Engineer: The target is an antirestriction protein, with this sequence: MTSQAQNVLAQNIQADKNHAAMVVGYIQAMQFSTVHNENGDYLEDYELSDEARQAAVIACSRFLEKHGNDLEVVRGMFIDYSYEKAGNDLFLTREGHGTGFWDRDLGHYSDVFTKYCESINVCDPYLGDDNLIYMGE

The starting design is a 91-residue minibinder: SMTLEEIVNIAEKFLGEMKKEVKAKGKVSEEEYNELAKKAMEKIEEAIKEEMKKRGLTSEKEFKRFMKIAKVYADDSLGRFQKELEALEKQ

The two are predicted to dock like this:
């Protein structure tokens, strides 16, 4: 394997690791912030359907396709802003919770990422009759 | 606990073994590919369970989290591998 091929492999591994971290952060925010019944209980102890898991994967992929380079600039400027935290903020901002990208001190990128979330539909997580979590892309 | 890097290293080990097997066979059916991918995921799951046992980690929630990481990583890695195989067929 050539040095260039080794570099491409390492870059691909890092990209896949970053995406997985973002997806986990997105799902975590969804489960800890979504109320599913009149008692105010959150989704934190329920399993995701395959559909919901794929929806989280796709949502994070779409964000990274459009704003992945912007996120790398942000991470170079702000020492503790991880892909997992970006996943949290993507979900919270998209769903209109009381915090999100706009509450982070990300400079210009707070507005850029918030406008992205305003341009897409809410994913509207809910608990199905089978006690599995469903949501849109 | 286990770190993202450690989970990815486990996944990459068994995905790498699967990729080498597929390349050595030259061409595999969709059914055979899916069976090899299923076996790789089973080995990843067993390796994560074994490492958790060695560290005294017993939380089902943590195991599910680690498997989410591994599954997302594996899907991306294998998707890229399939594109690589398609490119080789066109050469």
């Amino acid at each position: 394997m050539t040095s260039q091929a080794q570099n491409v492999l390492a870059q691909n591994i890092q990209a896949d690791k970053n995406h997985a971290a973002m997806v986990v952060g997105y799902i975590q925010a969804m489960q800890f912030s979504t109320v599913h019944n009149e008692n105010g209980d959150y989704l934190e102890d329920y399993e995701l359907s395959d559909e919901a898991r794929q929806a989280a994967v796709i949502a994070c992929s779409r964000f990274l396709e459009k704003h992945g380079n912007d996120l790398e600039v942000v991470r170079g400027m702000f020492i503790d802003y991880s892909y997992e935290k970006a996943g949290n903020d993507l979900f919270l901002t998209r769903e209109g919770h009381g915090t999100g990208f706009w509450d982070r001190d990300l400079g210009h990128y707070s507005d850029v990422f918030t406008k992205y979330c305003e341009s897409i539909n809410v994913c509207d997580p809910y608990l199905g009759d089978d006690n599995l979590i469903y949501m849109g892309e | 606990s286990m770190t993202l890097e450690e989970i990815v290293n486990i996944a990459e080990k068994f995905l790498g073994e699967m990729k080498k097997e597929v390349k050595a066979k030259g061409k595999v059916s969709e059914e055979e590919y899916n069976e090899l991918a299923k076996k790789a995921m089973e080995k990843i799951e067993e390796a994560i369970k074994e490492e958790m046992k060695k560290r005294g980690l017993t939380s089902e929630k943590e195991f599910k989290r680690f498997m989410k990481i591994a599954k997302v990583y594996a899907d991306d890695s294998l998707g890229r591998f399939q594109k690589e195989l398609e490119a080789l067929e066109k050469q």

How does it sit on the target?

Analyst: Every structure and binding effect here, however plausible, is computed rather than measured. From binder helix 1, L4 and V8 rest against target K17, E5 forms a salt bridge with that lysine, and E12 touches target I13.

Along binder helix 3, K61, K64 and R65 pair with target D45, E47 and E84, respectively. Binder R65, K68 and V72 cover the target's nonpolar A20, V23, V24 and I27, while Y73 lies against target I13 and D16. Binder D75 pairs with target R53, and D76 hydrogen-bonds to target H19, close to the like-charged D16. Binder R80 reaches target N12 and D16.

Engineer: What does the substitution R80V do?

Analyst: Binder R80 leans on target N12 and forms a salt bridge with D16. With valine, predicted affinity decreases sharply. No reliable bound arrangement emerges, but a short, uncharged side chain presumably cannot replace arginine's pairing with D16.

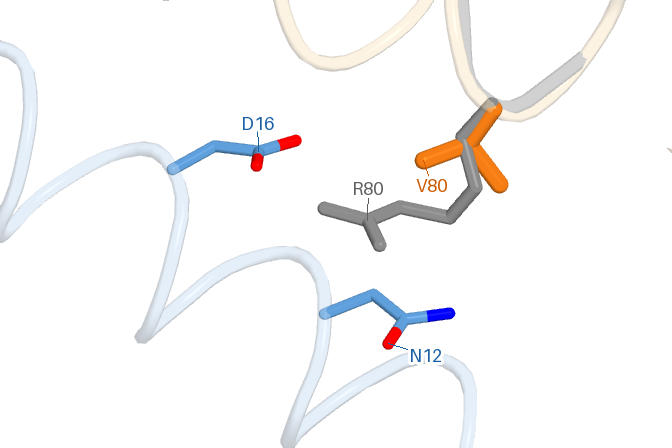
R80V overlaid on the earlier pose near target N12 and D16, with the old side chain gray, the new one orange and target residues blue. In every panel, a dashed line is a polar contact in that particular model; a bond that most other predictions lack is treated as absent in the text.

Engineer: How about V72W+D76N?

Analyst: Binder V72 sits on target A20 and V23, and D76 contacts target D16 and H19. The pair is predicted to be very damaging, leaving the binder's placement uncertain. Tryptophan may be too bulky here, though either substitution could be responsible.

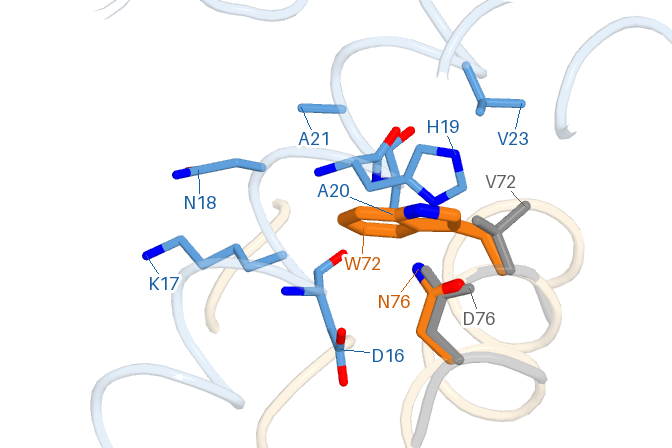
V72W+D76N overlaid on the earlier pose, near target D16, H19, A20 and V23.

Engineer: And L4K+R80P?

Analyst: Binder L4 touches target K17, while R80 meets target N12 and D16. This variant comes out far behind in the prediction, with no dependable pose. Lysine might repel K17, and proline removes the salt bridge and could distort helix 3, but their effects aren't separated.

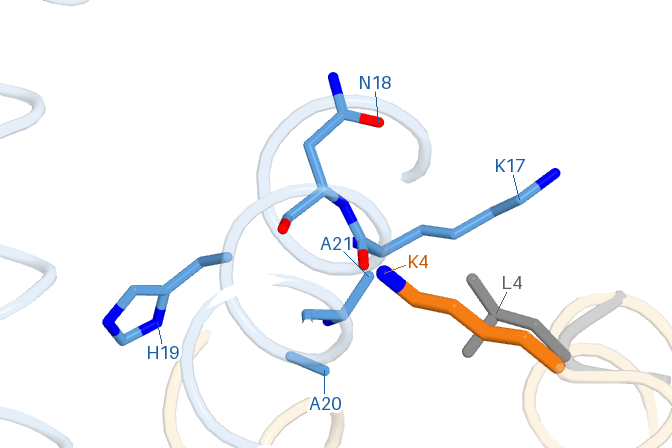
L4K superimposed on the earlier pose, beside target K17, A20 and A21.

Engineer: What happens with R80L?

Analyst: The same arginine gives up its contacts with target N12 and D16, and the change is computed to be strongly unfavorable. The model settles on no convincing complex. Since leucine fares like valine, nonpolar bulk seems a poor replacement for arginine's charge and reach.

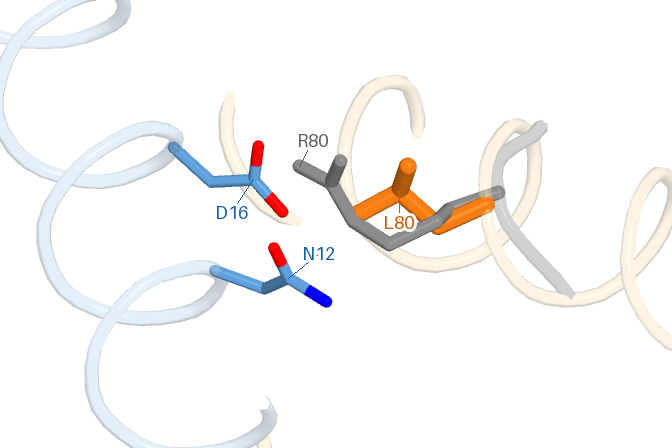
R80L placed on the earlier pose, with target N12 and D16.

Engineer: What about I69M?

Analyst: Binder I69 only grazes target A20 and V24. Predicted affinity decreases greatly, and the binding geometry is unresolved. Such light contacts don't explain so large a loss.

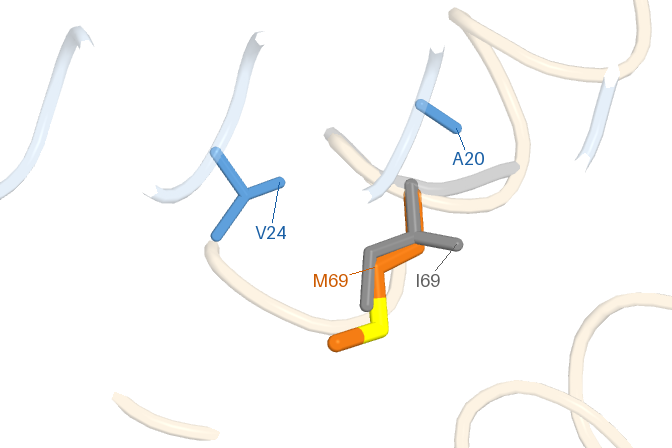
I69M overlaid on the earlier pose, near target A20 and V24.

Engineer: How does E5Q fare?

Analyst: Binder E5 forms a salt bridge with target K17. Glutamine is predicted to be highly deleterious. There is no trustworthy pose to inspect, but glutamine is close to glutamate in size, which points to the missing charge.

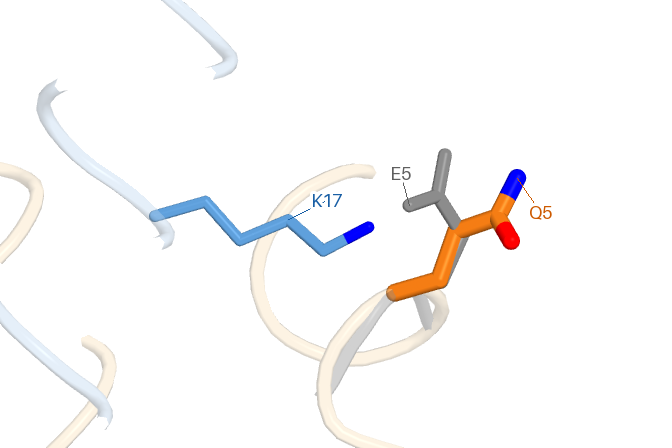
E5Q superimposed on the earlier pose, beside target K17.

Engineer: And D75Y?

Analyst: Binder D75 pairs with target R53. Tyrosine comes out far behind in the prediction, and the binder cannot be placed with confidence. Losing an acidic partner for R53 is a likely cause.

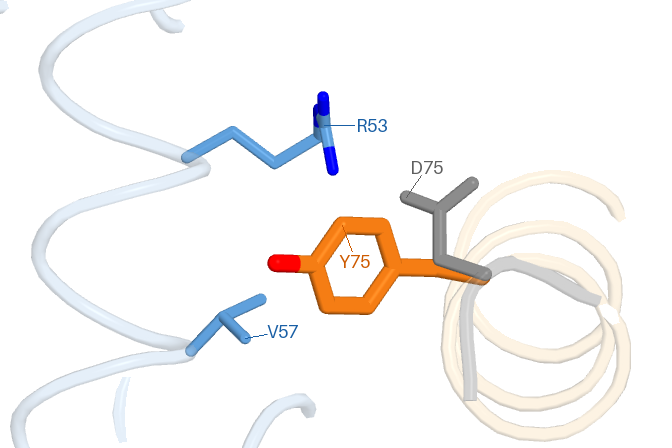
D75Y placed on the earlier pose, with target R53 and V57.

Engineer: What does L4P+K64I do?

Analyst: Binder L4 rests on target K17, and K64 pairs with target E47. Together the substitutions are computed to be very unfavorable, and any new contacts are uncertain. Proline may disturb helix 1 and isoleucine cannot keep the salt bridge, so either could contribute.

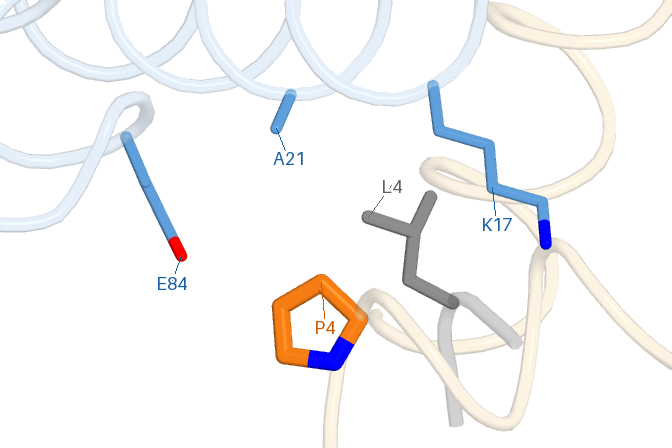
L4P with target K17, A21 and E84.

Engineer: What about K68M?

Analyst: Binder K68 lies against target I27. Predicted affinity increases greatly, and this replaces the starting design as the best design so far. M68 keeps the I27 contact and also touches target R53. The likely benefit is removing a positive charge near that arginine, although better nonpolar packing is also conceivable from this trial alone.

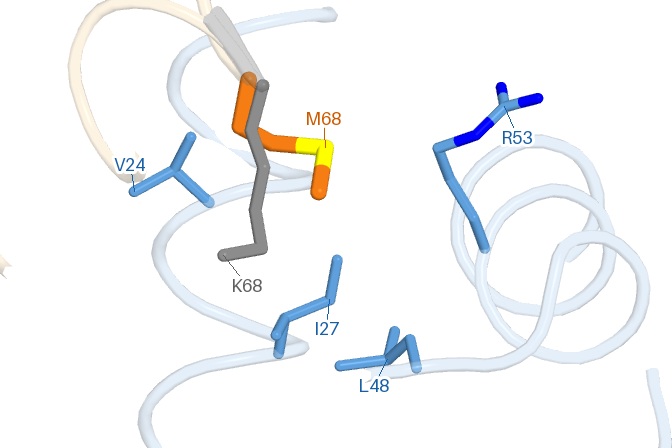
K68M among target V24, I27, L48 and R53.

Engineer: With M68 carried forward, how does Y73I+R80Q fare?

Analyst: Here binder Y73 lies on target D16 and K17, and R80 still meets N12 and D16. The combination is predicted to be severely damaging. I73 merely brushes target A20, and Q80 has no lasting contact. Target R53 trades binder M68 for V72, and binder D76 stops packing against target D16. The loss fits the other R80 replacements, but Y73's share is unknown.

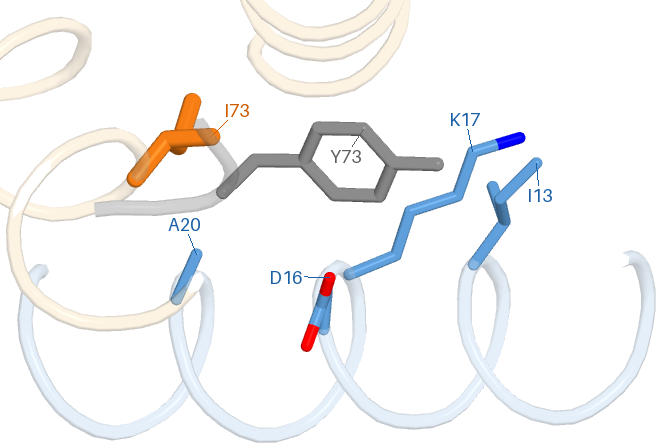
Y73I with target I13, D16, K17 and A20.

Engineer: What does D75Y do in this background?

Analyst: Binder D75 again starts out paired with target R53. Predicted affinity decreases relative to the best design so far. Y75 rests against R53, as does binder V72 in place of M68. Binder L4 gains target V24, and D76 draws away from target D16. Packing against R53 apparently doesn't make up for the salt bridge.

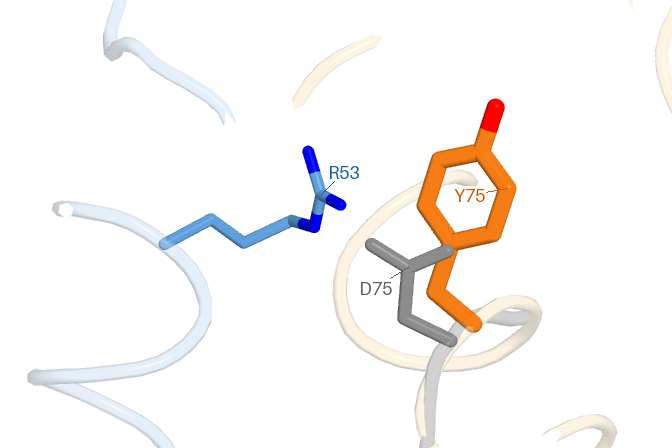
D75Y beside target R53, with the old binder overlaid on the new pose.

Engineer: And M68D?

Analyst: Binder M68 touches target I27 and R53. Aspartate is predicted to be neutral, so methionine stays. D68 gives up I27 and forms a salt bridge with R53, while binder D75 loses its own. Binder V72 gains target H19, and L4 loses target A21. That such different side chains perform alike suggests the gain from K68M came mainly from removing lysine's charge.

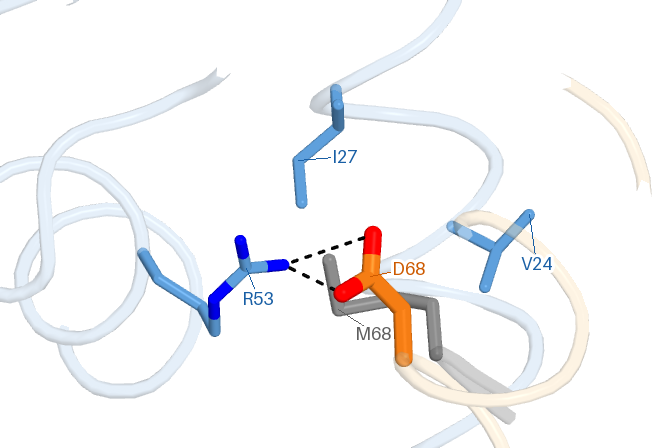
M68D with target V24, I27 and R53.

Engineer: How about E62L+S77N?

Analyst: Binder E62 has no consistent target contact, and S77 only skims target D16. The pair comes out behind in the prediction. L62 still makes no stable contact and N77 still skims D16, so the interface offers no clear explanation.

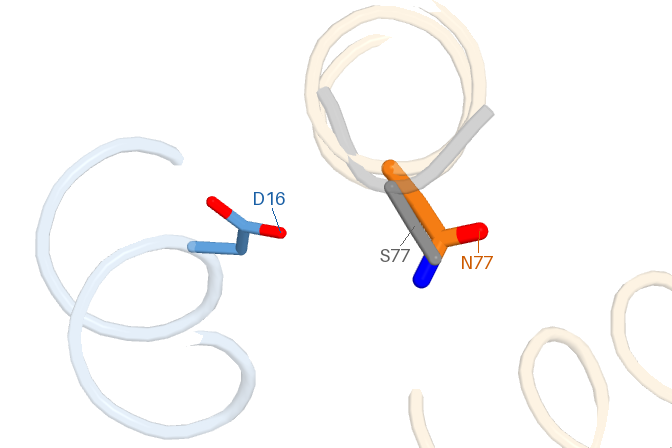
S77N beside target D16.

Engineer: What happens with V8Y?

Analyst: Binder V8 sits against target K17. Tyrosine is computed to be strongly unfavorable. Yet Y8 touches K17 and A20 and hydrogen-bonds to the target backbone at A21. Binder R80 gains a hydrogen bond to target N12, and target R53 shifts from binder M68 to V72. The added contacts don't explain the loss, though burying a hydroxyl in a tight spot may be costly.

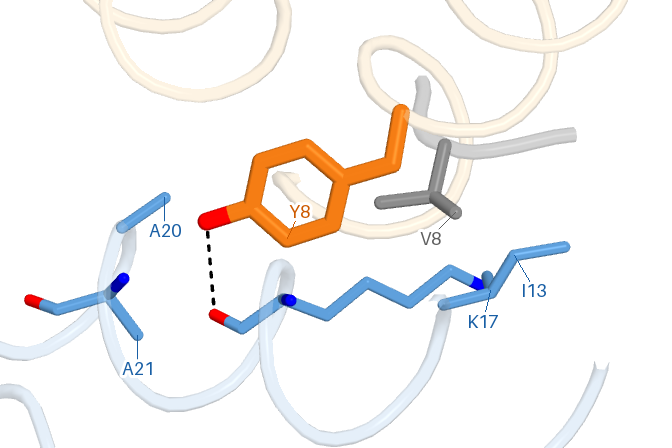
V8Y among target I13, K17, A20 and A21.

Engineer: What about K61E+K71E?

Analyst: In the best design so far, binder K61 just brushes target F32, and K71 presses against the like-charged target R53. The pair is predicted to be beneficial, and both substitutions are carried forward. E61 sits near target D45, another acid, while E71 lightly touches R53. Relieving repulsion at R53 is the more plausible reason, though this trial doesn't isolate it.

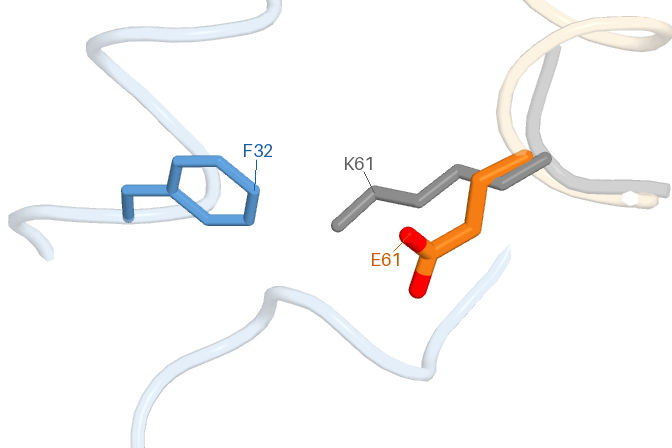
K61E with target F32.

Engineer: How does V8F fare on that design?

Analyst: Binder V8 still contacts target K17. Predicted affinity increases, making this the best design so far. F8 spreads across target K17, A20 and A21. Binder L4 moves from K17 to target E84, N9 hydrogen-bonds to K17, and V72 gains target V24, while binder R65 loses both V24 and its salt bridge with E84.

A plain aromatic ring probably suits the small alanines and lysine's hydrocarbon stem. That would implicate the hydroxyl in V8Y, although the backgrounds also differ at binder positions 61 and 71.

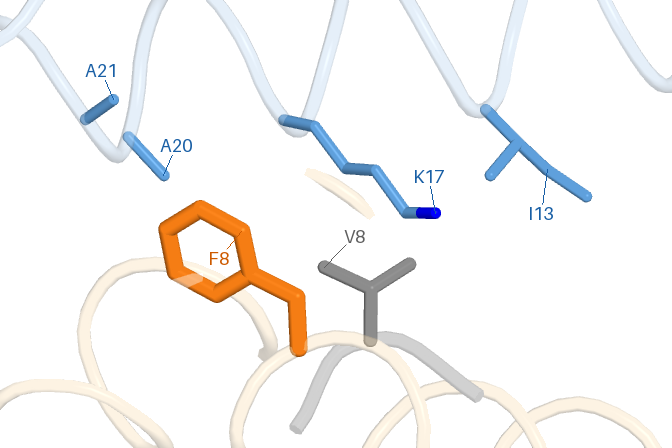
V8F among target I13, K17, A20 and A21.

Engineer: And the reversal E61K?

Analyst: Binder E61 lies close to target D45. Lysine is predicted to be tolerated, with essentially no change, so E61 stays. K61 forms salt bridges with target E44 and D45, but pairing with a loop may earn little if it is mobile and exposed to water. This indifference suggests that K71E supplied the earlier pair's benefit.

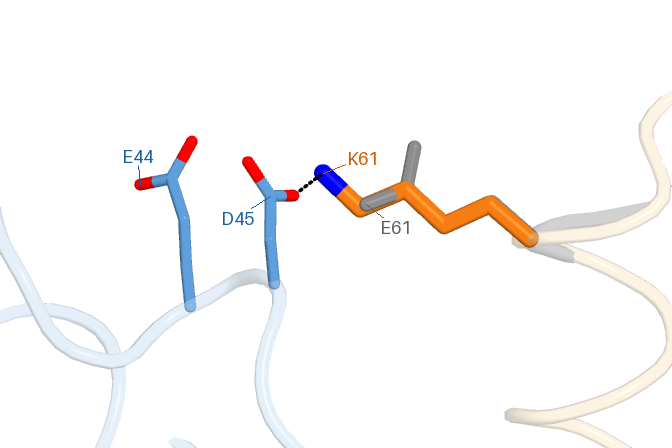
E61K beside target E44 and D45.

Engineer: What does L4Q+I69T do?

Analyst: Binder L4 now rests on target A21 and E84, and I69 on target V24. The variant comes out behind in the prediction. Q4 and T69 keep those partners, though binder E5 no longer packs against target K17. Both substitutions bring polar groups to partly nonpolar surfaces, which may weaken packing, but neither can be blamed alone.

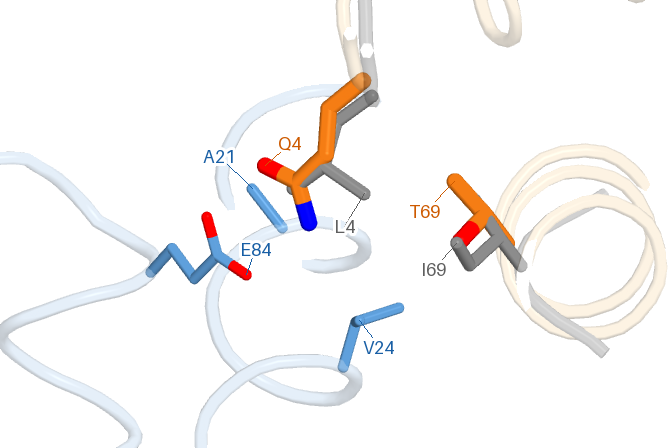
L4Q+I69T with target A21, V24 and E84.

Engineer: Which design ranks highest overall?

Analyst: The one carrying V8F+K61E+K68M+K71E. It comes out far ahead of the start in the prediction, with a confidently modelled interface. Its sequence is: SMTLEEIFNIAEKFLGEMKKEVKAKGKVSEEEYNELAKKAMEKIEEAIKEEMKKRGLTSEEEFKRFMMIAEVYADDSLGRFQKELEALEKQ

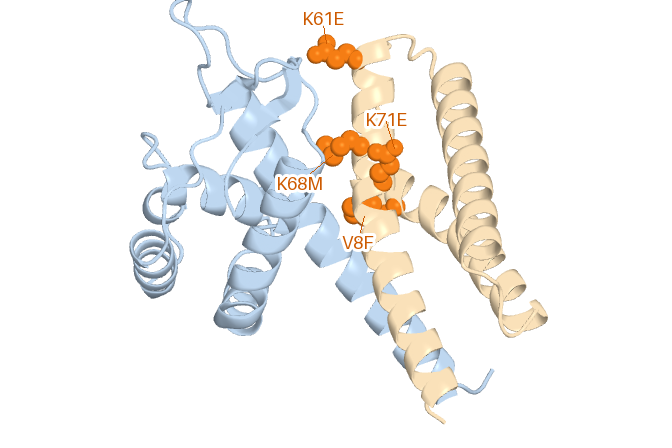
The whole final complex, with the target pale blue, the binder pale orange and the side chains of V8F+K61E+K68M+K71E as orange spheres.

Engineer: So what does this target want from a binder?

Analyst: The predictions favor a nonpolar center flanked by matched charges. In the center, binder F8 covers target K17, A20 and A21, with L4 beside it, while the compact I69 and V72 together cover target A20, V23 and V24. Binder Y73 and D76 line the stretch around target D16 and H19, though neither is varied alone.

Around target R53, they favor acidic or uncharged side chains: methionine or aspartate at binder position 68, and acids at 71 and 75, both of which form salt bridges with R53 in the final model. They also favor keeping binder E5 opposite target K17 and binder R80 opposite target D16. Either charge seems acceptable at binder position 61.

The predictions argue against lysine near target R53, uncharged replacements for binder E5, D75 or R80, tyrosine at position 8 and methionine at 69. Helix prolines, tryptophan at 72 and polar residues at 4 and 69 also look risky, though that evidence comes only from combined substitutions.